The starting design is a 123-residue nanobody with no reliably predicted position on its target, the putative ABC transporter glucose-binding protein TsgA13 of Haloferax volcanii. Everything here is computational: structures and outcomes alike come from prediction, not from an assay.

Target: TGGDTGDTDDTEASETTASEGTTSGTTTGDVETTDGGGPSEGETVNAAWVYISEIGDLGWSWAHDQARQAVDEQYDWLETEYTEAVAPSDSERVFEQYAQGDVDVIFGTTFGYQDPMYAVAEDYPDTVFEHATGYRTRENMGRYMGRIYEPRYLAGQATGMVTENNTIGYVAAFPIPEVVRSINAMALGARSVNPEATFKVRWVNAWFDPPTAREAANALIDEGCDVIAQEQDSPAAVRAASDAGVWTSGYNAPMGQFGGENYLISPIWDWTEFYGPTLESLHEGSWEADAFWGGMETGVPMLDEWGPNVSQEVKDQVAATEEQILNDELDVWAGSAFEGESDEFLFQEMSSFVEGVEGEVPS

Starting nanobody: EVQLVESGGGLVQPGGSLRLSCAASGFTFRSYRMYWVRQAPGKGLEWVSEISTGGSLTKYPDSVKGRFTISRDNAKNTLYLQMNSLRPEDTAVYYCARDSTYYQWGSGTFDYRGQGTLVTVSS

Backbone model:
Amino acid sequence: TGGDTGDTDDTEASETTASEGTTSGTTTGDVETTDGGGPSEGETVNAAWVYISEIGDLGWSWAHDQARQAVDEQYDWLETEYTEAVAPSDSERVFEQYAQGDVDVIFGTTFGYQDPMYAVAEDYPDTVFEHATGYRTRENMGRYMGRIYEPRYLAGQATGMVTENNTIGYVAAFPIPEVVRSINAMALGARSVNPEATFKVRWVNAWFDPPTAREAANALIDEGCDVIAQEQDSPAAVRAASDAGVWTSGYNAPMGQFGGENYLISPIWDWTEFYGPTLESLHEGSWEADAFWGGMETGVPMLDEWGPNVSQEVKDQVAATEEQILNDELDVWAGSAFEGESDEFLFQEMSSFVEGVEGEVPS
Amino acid sequence: EVQLVESGGGLVQPGGSLRLSCAASGFTFRSYRMYWVRQAPGKGLEWVSEISTGGSLTKYPDSVKGRFTISRDNAKNTLYLQMNSLRPEDTAVYYCARDSTYYQWGSGTFDYRGQGTLVTVSS
Repeated sequence: TGGDTGDTDDTEASETTASEGTTSGTTTGDVETTDGGGPSEGETVNAAWVYISEIGDLGWSWAHDQARQAVDEQYDWLETEYTEAVAPSDSERVFEQYAQGDVDVIFGTTFGYQDPMYAVAEDYPDTVFEHATGYRTRENMGRYMGRIYEPRYLAGQATGMVTENNTIGYVAAFPIPEVVRSINAMALGARSVNPEATFKVRWVNAWFDPPTAREAANALIDEGCDVIAQEQDSPAAVRAASDAGVWTSGYNAPMGQFGGENYLISPIWDWTEFYGPTLESLHEGSWEADAFWGGMETGVPMLDEWGPNVSQEVKDQVAATEEQILNDELDVWAGSAFEGESDEFLFQEMSSFVEGVEGEVPS
Repeated sequence: EVQLVESGGGLVQPGGSLRLSCAASGFTFRSYRMYWVRQAPGKGLEWVSEISTGGSLTKYPDSVKGRFTISRDNAKNTLYLQMNSLRPEDTAVYYCARDSTYYQWGSGTFDYRGQGTLVTVSS
């Protein structure tokens, strides 16, 4: 089999023809054939990343920057740069600055960059844009995200197997479909092996707020939760659980060092599996805007290493389920209120909890 | 216990092709970068290929680039090496090896390898 495996779907030809004819004259205008912008085949690719937070957060921005560093090292033809701690309100300016320079592709790594990037992409059709977590595209603007709910389901099974109180705490960010989807998947996973498991959710209303995340974790422990999971851009909830001697599952980055003896496992990201092929396609001149939505089969959403005290029984159960996911033999949502829902619904519209999660999603 | 079992070696004429397989067990295969390394008679280990956890990033030395293709099937816990346009200097015992680090990219070192499979390229 050929090694020519680009993550490229057939796309409609993008051709714009301007008519300059007046009367009966036929004018054949030169139409720039665009394949979504980017450099000519075989040339150096200049790539820029824009991050919502500092790359040392050990969370979302950290995971993207680890992948930037990996691709920078991988490809001799690639030059990378980044700007960190860019608030959405400042992002249009940063995107414009890169697009005005010699940058060929700009990666915007947070939801709040959606409208600013969409606007800038219209003004700079020769620059390629890729937006993590977004839902809008242009001929020169793709989007990408991973189905983290798959490893969330697997980590959920681990939580369901180790809980003695049947009460699992989840330190959450915002009540948006992305987070609701993760909570639901984790609950479905836990309940697939322990029907008595219930989840209590506390909302930090921030992606990064270590003091509040720690307080939420401790409150959940005080309420009887003997396992703490989290969706934050820091290890604070994992540290709180560890300090209290409570099982814990992190997010974004490997967190074994923070969970110590009580560490389970974490859903994490390996963005190299997206960035590598994307940058290769730019280098080869074959890039096209796409809506990447990759599961564990792509390697983008994955699990980190098991904690030191996790039993073989838990590891075996999770491994068996993971094999089913990798073989397309398990629908995470099967048997739930969300069975049969489209990827668009899962991505943009999930706003209620599955059975076993206490309370309602705040409005 | 970590196990790596290579297969697919054999005798082949110059210009021929072989496909090597490596069956992995005893660890979470999908979470490790993997390598093929080889040892020709009288020589040390030579790195032949590297593949990322999801399979999207691969590396090859100039000696095999364009002729060899590494791949993996994480659902089957199997690593592959497709070898085309084989030359006598490709004669070696080929080993599947696991990166010594867990997670994103490799350390350049490995902690386990299999027993190897012999590839002989001869007229």

Numbering runs sequentially along each chain, not by an antibody scheme. Each step makes substitutions in the parent, the best nanobody so far.

## Step 1: L57Q and Y103L

L57Q makes a CDR2 leucine polar, and Y103L removes an aromatic ring from CDR3; neither old residue has dependable contacts. What the pair does to predicted binding is leave it just as poor. The nanobody still has no settled position, so the parent stays.

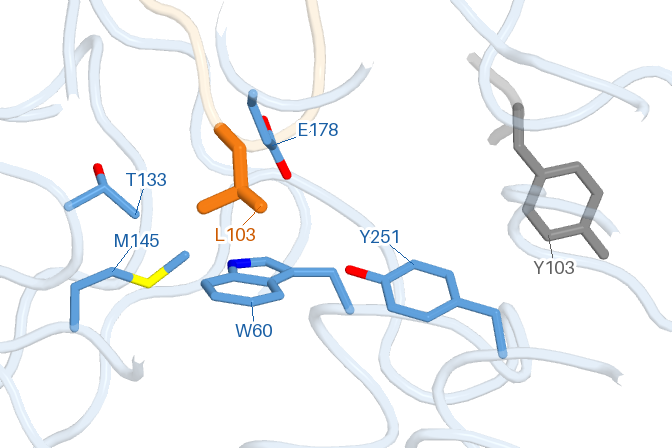
Y103L is shown near target W60, E178 and Y251, with the old binder laid onto the new pose, the old side chain gray, the new orange and the target blue. Here and below, any dashes link polar atoms that lie close in one sampled model; a bond that most other predictions lack is treated as absent in the text.

## Step 2: R33A and S56I

R33A removes a positive charge from CDR1, and S56I replaces a CDR2 serine with a branched hydrophobe, again with no contacts to go on. The computed verdict is unchanged, equally poor binding. There is no trustworthy interface to interpret, and neither substitution is kept.

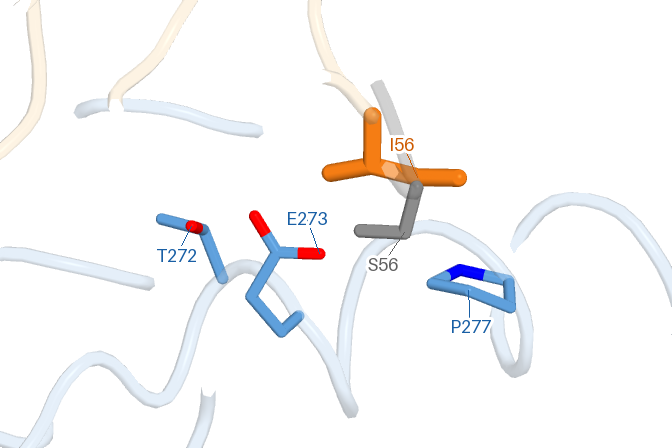
S56I is shown with target T272, E273 and P277.

## Step 3: K65E and D99G

K65E reverses a framework charge, while D99G removes an acidic side chain near the start of CDR3. Neither old residue has an assignable partner. Given both, we would expect greatly improved binding. The nanobody now takes a defined position and becomes the parent, yet neither E65 nor G99 consistently touches the target. Glycine may let CDR3 bend differently, but the contacts do not explain the gain, and neither substitution can be credited alone.

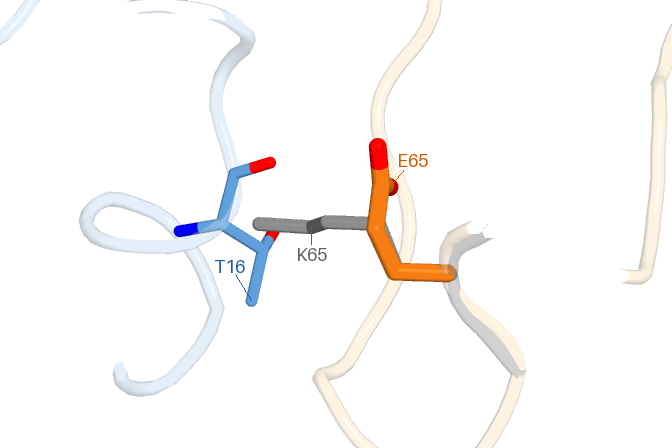
K65E is shown near target T16, with the old binder laid onto the new pose.

## Step 4: R98K

R98K changes a CDR3 arginine with no lasting target contact, preserving its charge. Its predicted effect is to leave binding about as it is. K98 grazes target E305 and the nanobody shifts: its W47 meets target T1, G2 and T5, while its L57 leaves target Q74. These changes may offset each other, and the parent stays.

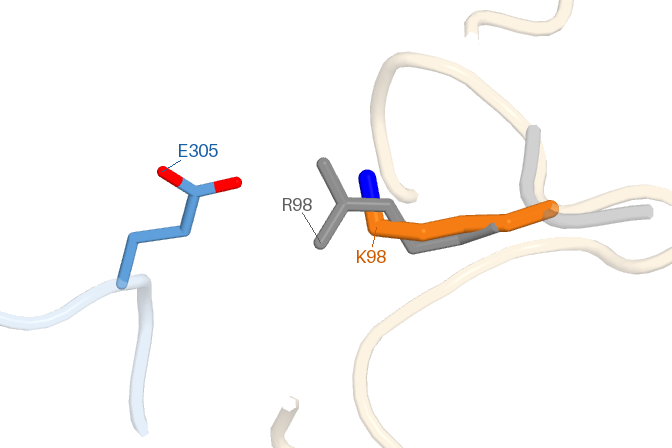
R98K is shown with target E305.

## Step 5: P61A and T109E

P61A replaces a framework proline, and T109E adds an acid to CDR3; neither old residue steadily engages the target. The predicted verdict is essentially unchanged binding. Nanobody L57 loses its packing against target Q74, but both new residues stay out of the interface, probably explaining the lack of effect. Neither is kept.

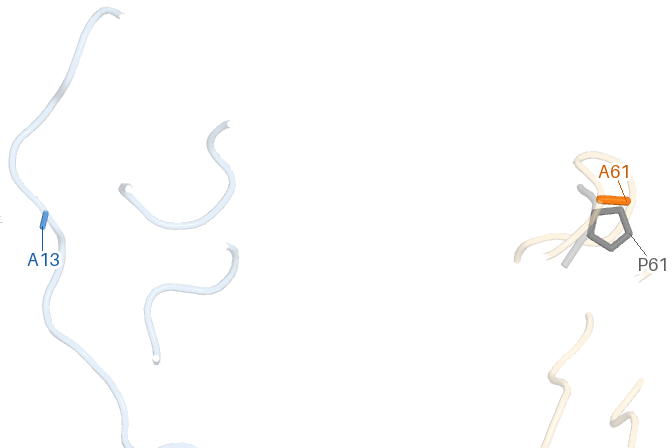
P61A is shown with target A13.

## Step 6: P61A and S107E

P61A now accompanies S107E, which replaces a CDR3 serine that also lacks a regular partner. Given this pair, expected binding is greatly diminished. The defined pose disappears, and the parent stays. Because P61A is tolerated in step 5, suspicion falls on E107, whose charge may disturb the loop or be repelled by this acidic target.

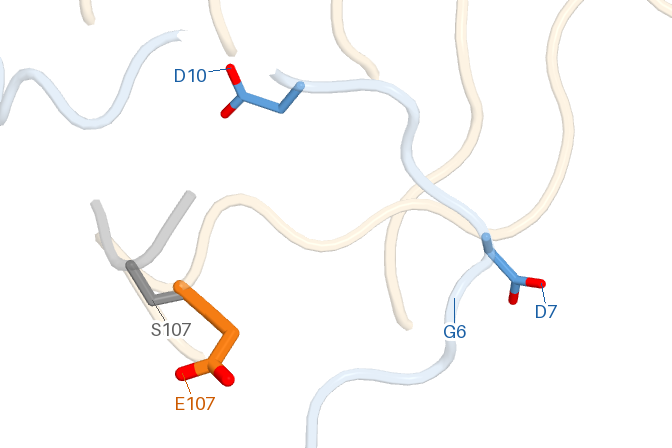
S107E is shown with target G6, D7 and D10.

## Step 7: T28I and S100K

T28I replaces a CDR1 threonine that brushes target W306, and S100K puts a charge at a CDR3 position with no stable contact. What they do to modelled binding is weaken it. I28 packs against target L303 and W306, and K100 just reaches target E305. The pose shifts, however, and despite new contacts elsewhere, hydrogen bonds are lost from nanobody Y32 to target E305 and from nanobody T53 to target E273. Those losses may outweigh the gains; the pair is dropped.

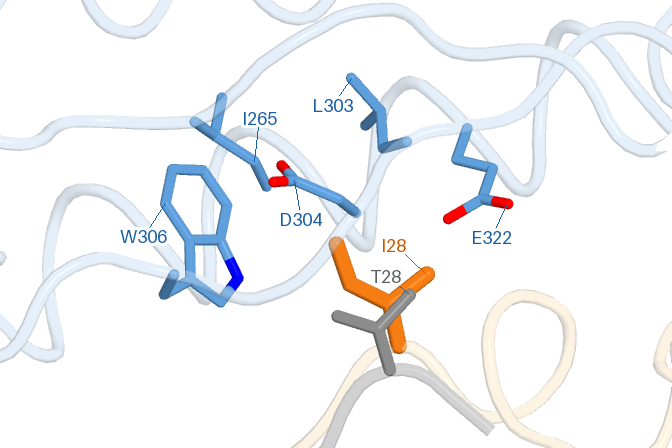
T28I is shown with target L303, W306 and E322.

## Step 8: Y32H and W105R

Y32H changes a CDR1 tyrosine that packs against and hydrogen-bonds to target E305. W105R changes a CDR3 tryptophan lying on target A70, E73 and Q74, with a hydrogen bond to the last. The computed verdict is slightly improved binding, and both enter the parent.

H32 still rests on target E305, while R105 touches only target E73. In the shifted pose, nanobody R98 forms a salt bridge with target E305, T101 bonds to target D304, and Y103 meets target Q69. Nanobody T53 loses its bonds to target E273, and R30 its packing on target E322. Added positive charge plausibly suits this acidic surface, though the two contributions cannot be separated.

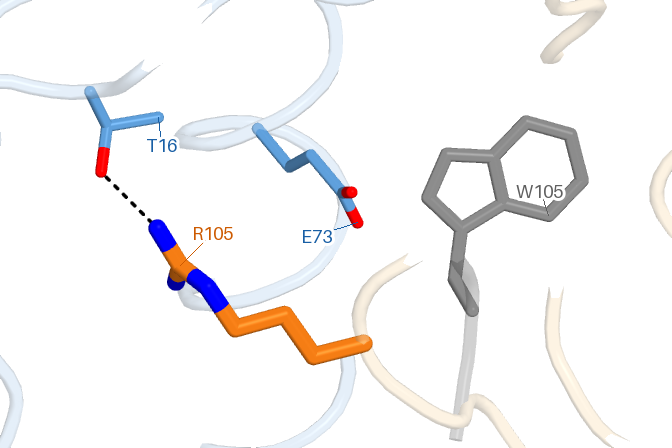
W105R is shown near target T16 and E73, with the old binder laid onto the new pose.

## Step 9: Y102W and R105W

Y102W enlarges a CDR3 ring resting on target W62 and P254, while R105W restores tryptophan where arginine touches target E73. Given both, we would expect binding to be about unaltered. The nanobody sits differently, with W102 against target W62, Q66, D270 and M302, and W105 regaining its former contacts. The broader packing apparently brings no net benefit in this pose, so the parent stays.

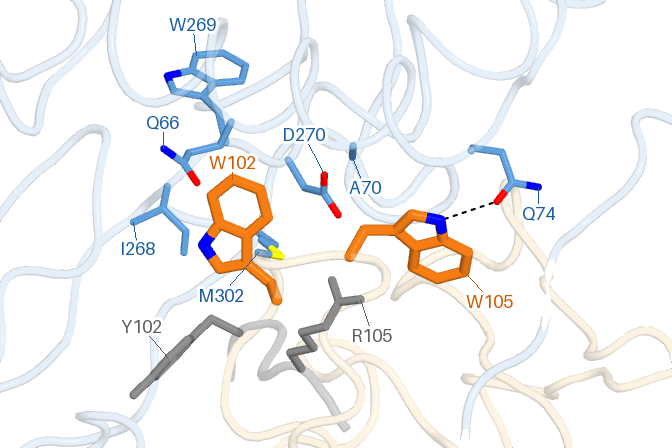
Y102W and R105W are shown with target Q66, A70, Q74, D270 and M302.

## Step 10: R33Y, Y102T and G106R

R33Y replaces an arginine that skims target D270 and T272, Y102T removes the ring on target W62 and P254, and G106R replaces a CDR3 glycine whose backbone bonds to target E73. Their predicted effect is to weaken binding. In a different pose, T102 meets target E305, Y33 hydrogen-bonds to target D4 and T5, and R106 lies on target G3 and D4. That N-terminal stretch looks flexible and may be a poor replacement for the helix. None is kept.

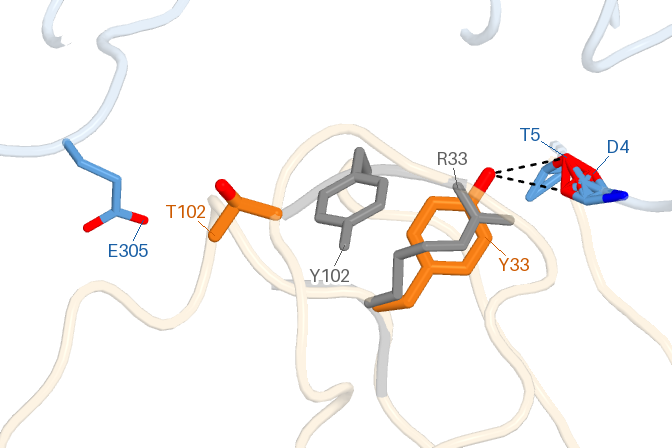
Y102T and R33Y are shown near target D4, T5 and E305, with the old binder laid onto the new pose.

## Step 11: Y102W, T109D and Y112S

Y102W again enlarges the ring on target W62 and P254, now alongside T109D and Y112S at CDR3 positions outside the interface. The predicted verdict is greatly reduced binding, and the parent stays. The nanobody repositions, with W102 against target Q66, W269, D270, T272 and M302, while D109 and S112 find no steady partner. These contacts do not explain the loss; altered loop support or added negative charge might.

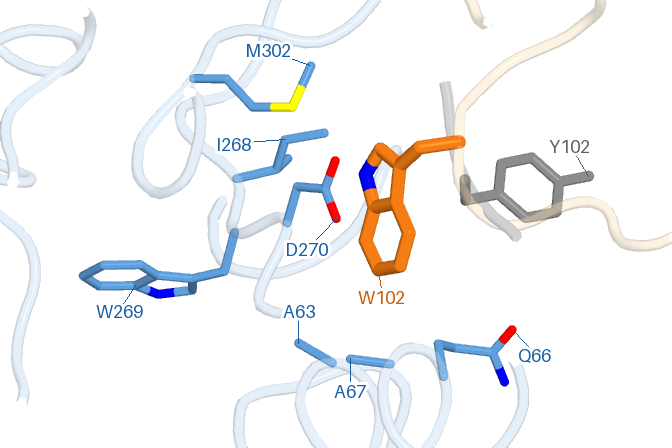
Y102W is shown with target Q66, W269, D270 and M302.

## Step 12: T28I

T28I now comes alone, replacing a threonine in glancing contact with target W306 and E322. Given this substitution, expected binding is improved, and it joins the parent. I28 packs against target E305 and W306, and its backbone bonds to E305. This seems to outweigh the loss of nanobody R98's salt bridge as the pose shifts. The contrast with step 7 could reflect either S100K or the different parent.

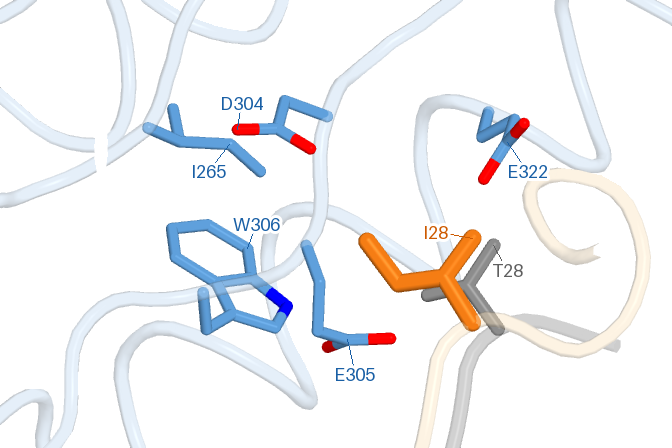
T28I is shown with target E305, W306 and E322.

## Step 13: H32Y

H32Y restores tyrosine where histidine now both packs against and hydrogen-bonds to target E305. What it does to predicted binding is weaken it sharply. No reliable pose remains, and H32 stays. Tyrosine is accommodated in an earlier parent, so its bulk may be a problem specifically in the arrangement adopted with I28 and R105.

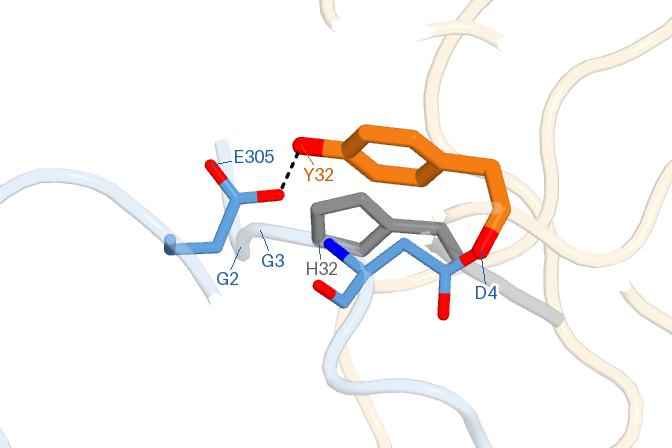
H32Y is shown with target G2, G3, D4 and E305.

## Step 14: I28Y

I28Y puts an aromatic ring in place of the isoleucine on target E305 and W306. The computed verdict is reduced binding. Y28 keeps the backbone bond to target E305, reaches target L303 and bonds to target E322, but leaves W306. Nanobody S31 and T101 also lose their bonds to target L303 and D304, respectively. The larger ring probably unsettles the fit along this loop, and I28 stays.

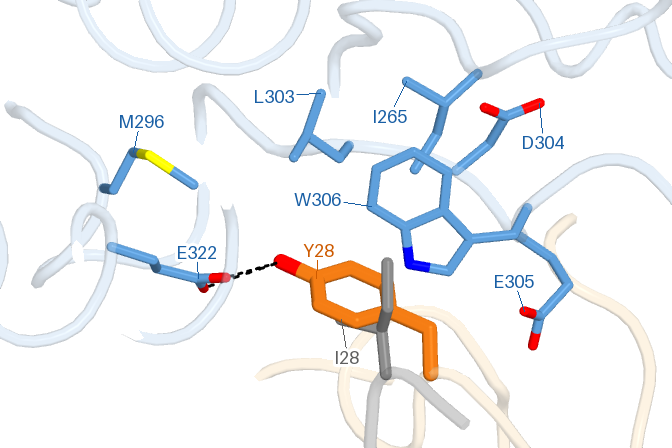
I28Y is shown with target L303, D304, E305, W306 and E322.

## The resulting design

The best design comes from step 12 and carries T28I, Y32H, K65E, D99G and W105R. It has a well-defined modelled interface and is predicted to bind far better than the start.

Final nanobody: EVQLVESGGGLVQPGGSLRLSCAASGFIFRSHRMYWVRQAPGKGLEWVSEISTGGSLTKYPDSVEGRFTISRDNAKNTLYLQMNSLRPEDTAVYYCARGSTYYQRGSGTFDYRGQGTLVTVSS

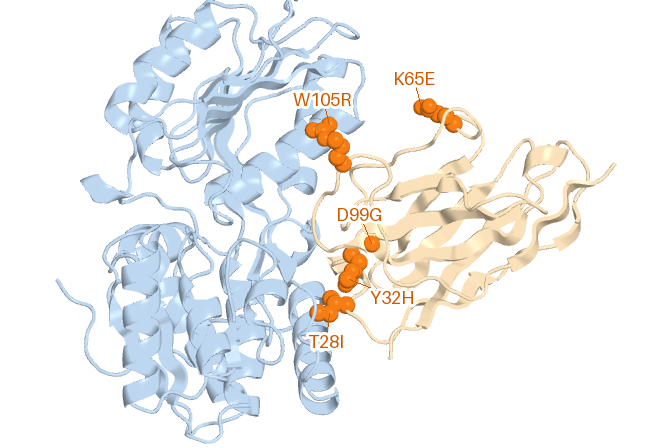
The whole final complex is shown with the target pale blue, the binder pale orange and side chains that differ from the start as orange spheres.

The predictions favor a binder that offers hydrogen-bond donors and positive charges to the target's acidic residues. In CDR1, they prefer a branched hydrophobe at 28 against target E305 and W306, together with histidine at 32 bonding to E305. Nearby, R30 pairs with target E322, and S31 bonds to the backbone of target L303.

Other positions are supported mainly by modelled contacts. In CDR2, small S52, G54 and S56 bond to target E273, and T53 to target D270. L57 supplies hydrophobic packing around target V71 and Y75, and K59 pairs with target E73. In CDR3, T101 bonds to target D304, Y102 rests on target P254, and Y103 and the G106 backbone hold target E73.

The predictions also favor keeping E65 with G99, and R105 with H32. They argue against tyrosine at 28 or 32 in this final setting and, more tentatively, against an acid at 107, combined changes at 102, 109 and 112, or trading helix contacts for the target's N-terminal stretch.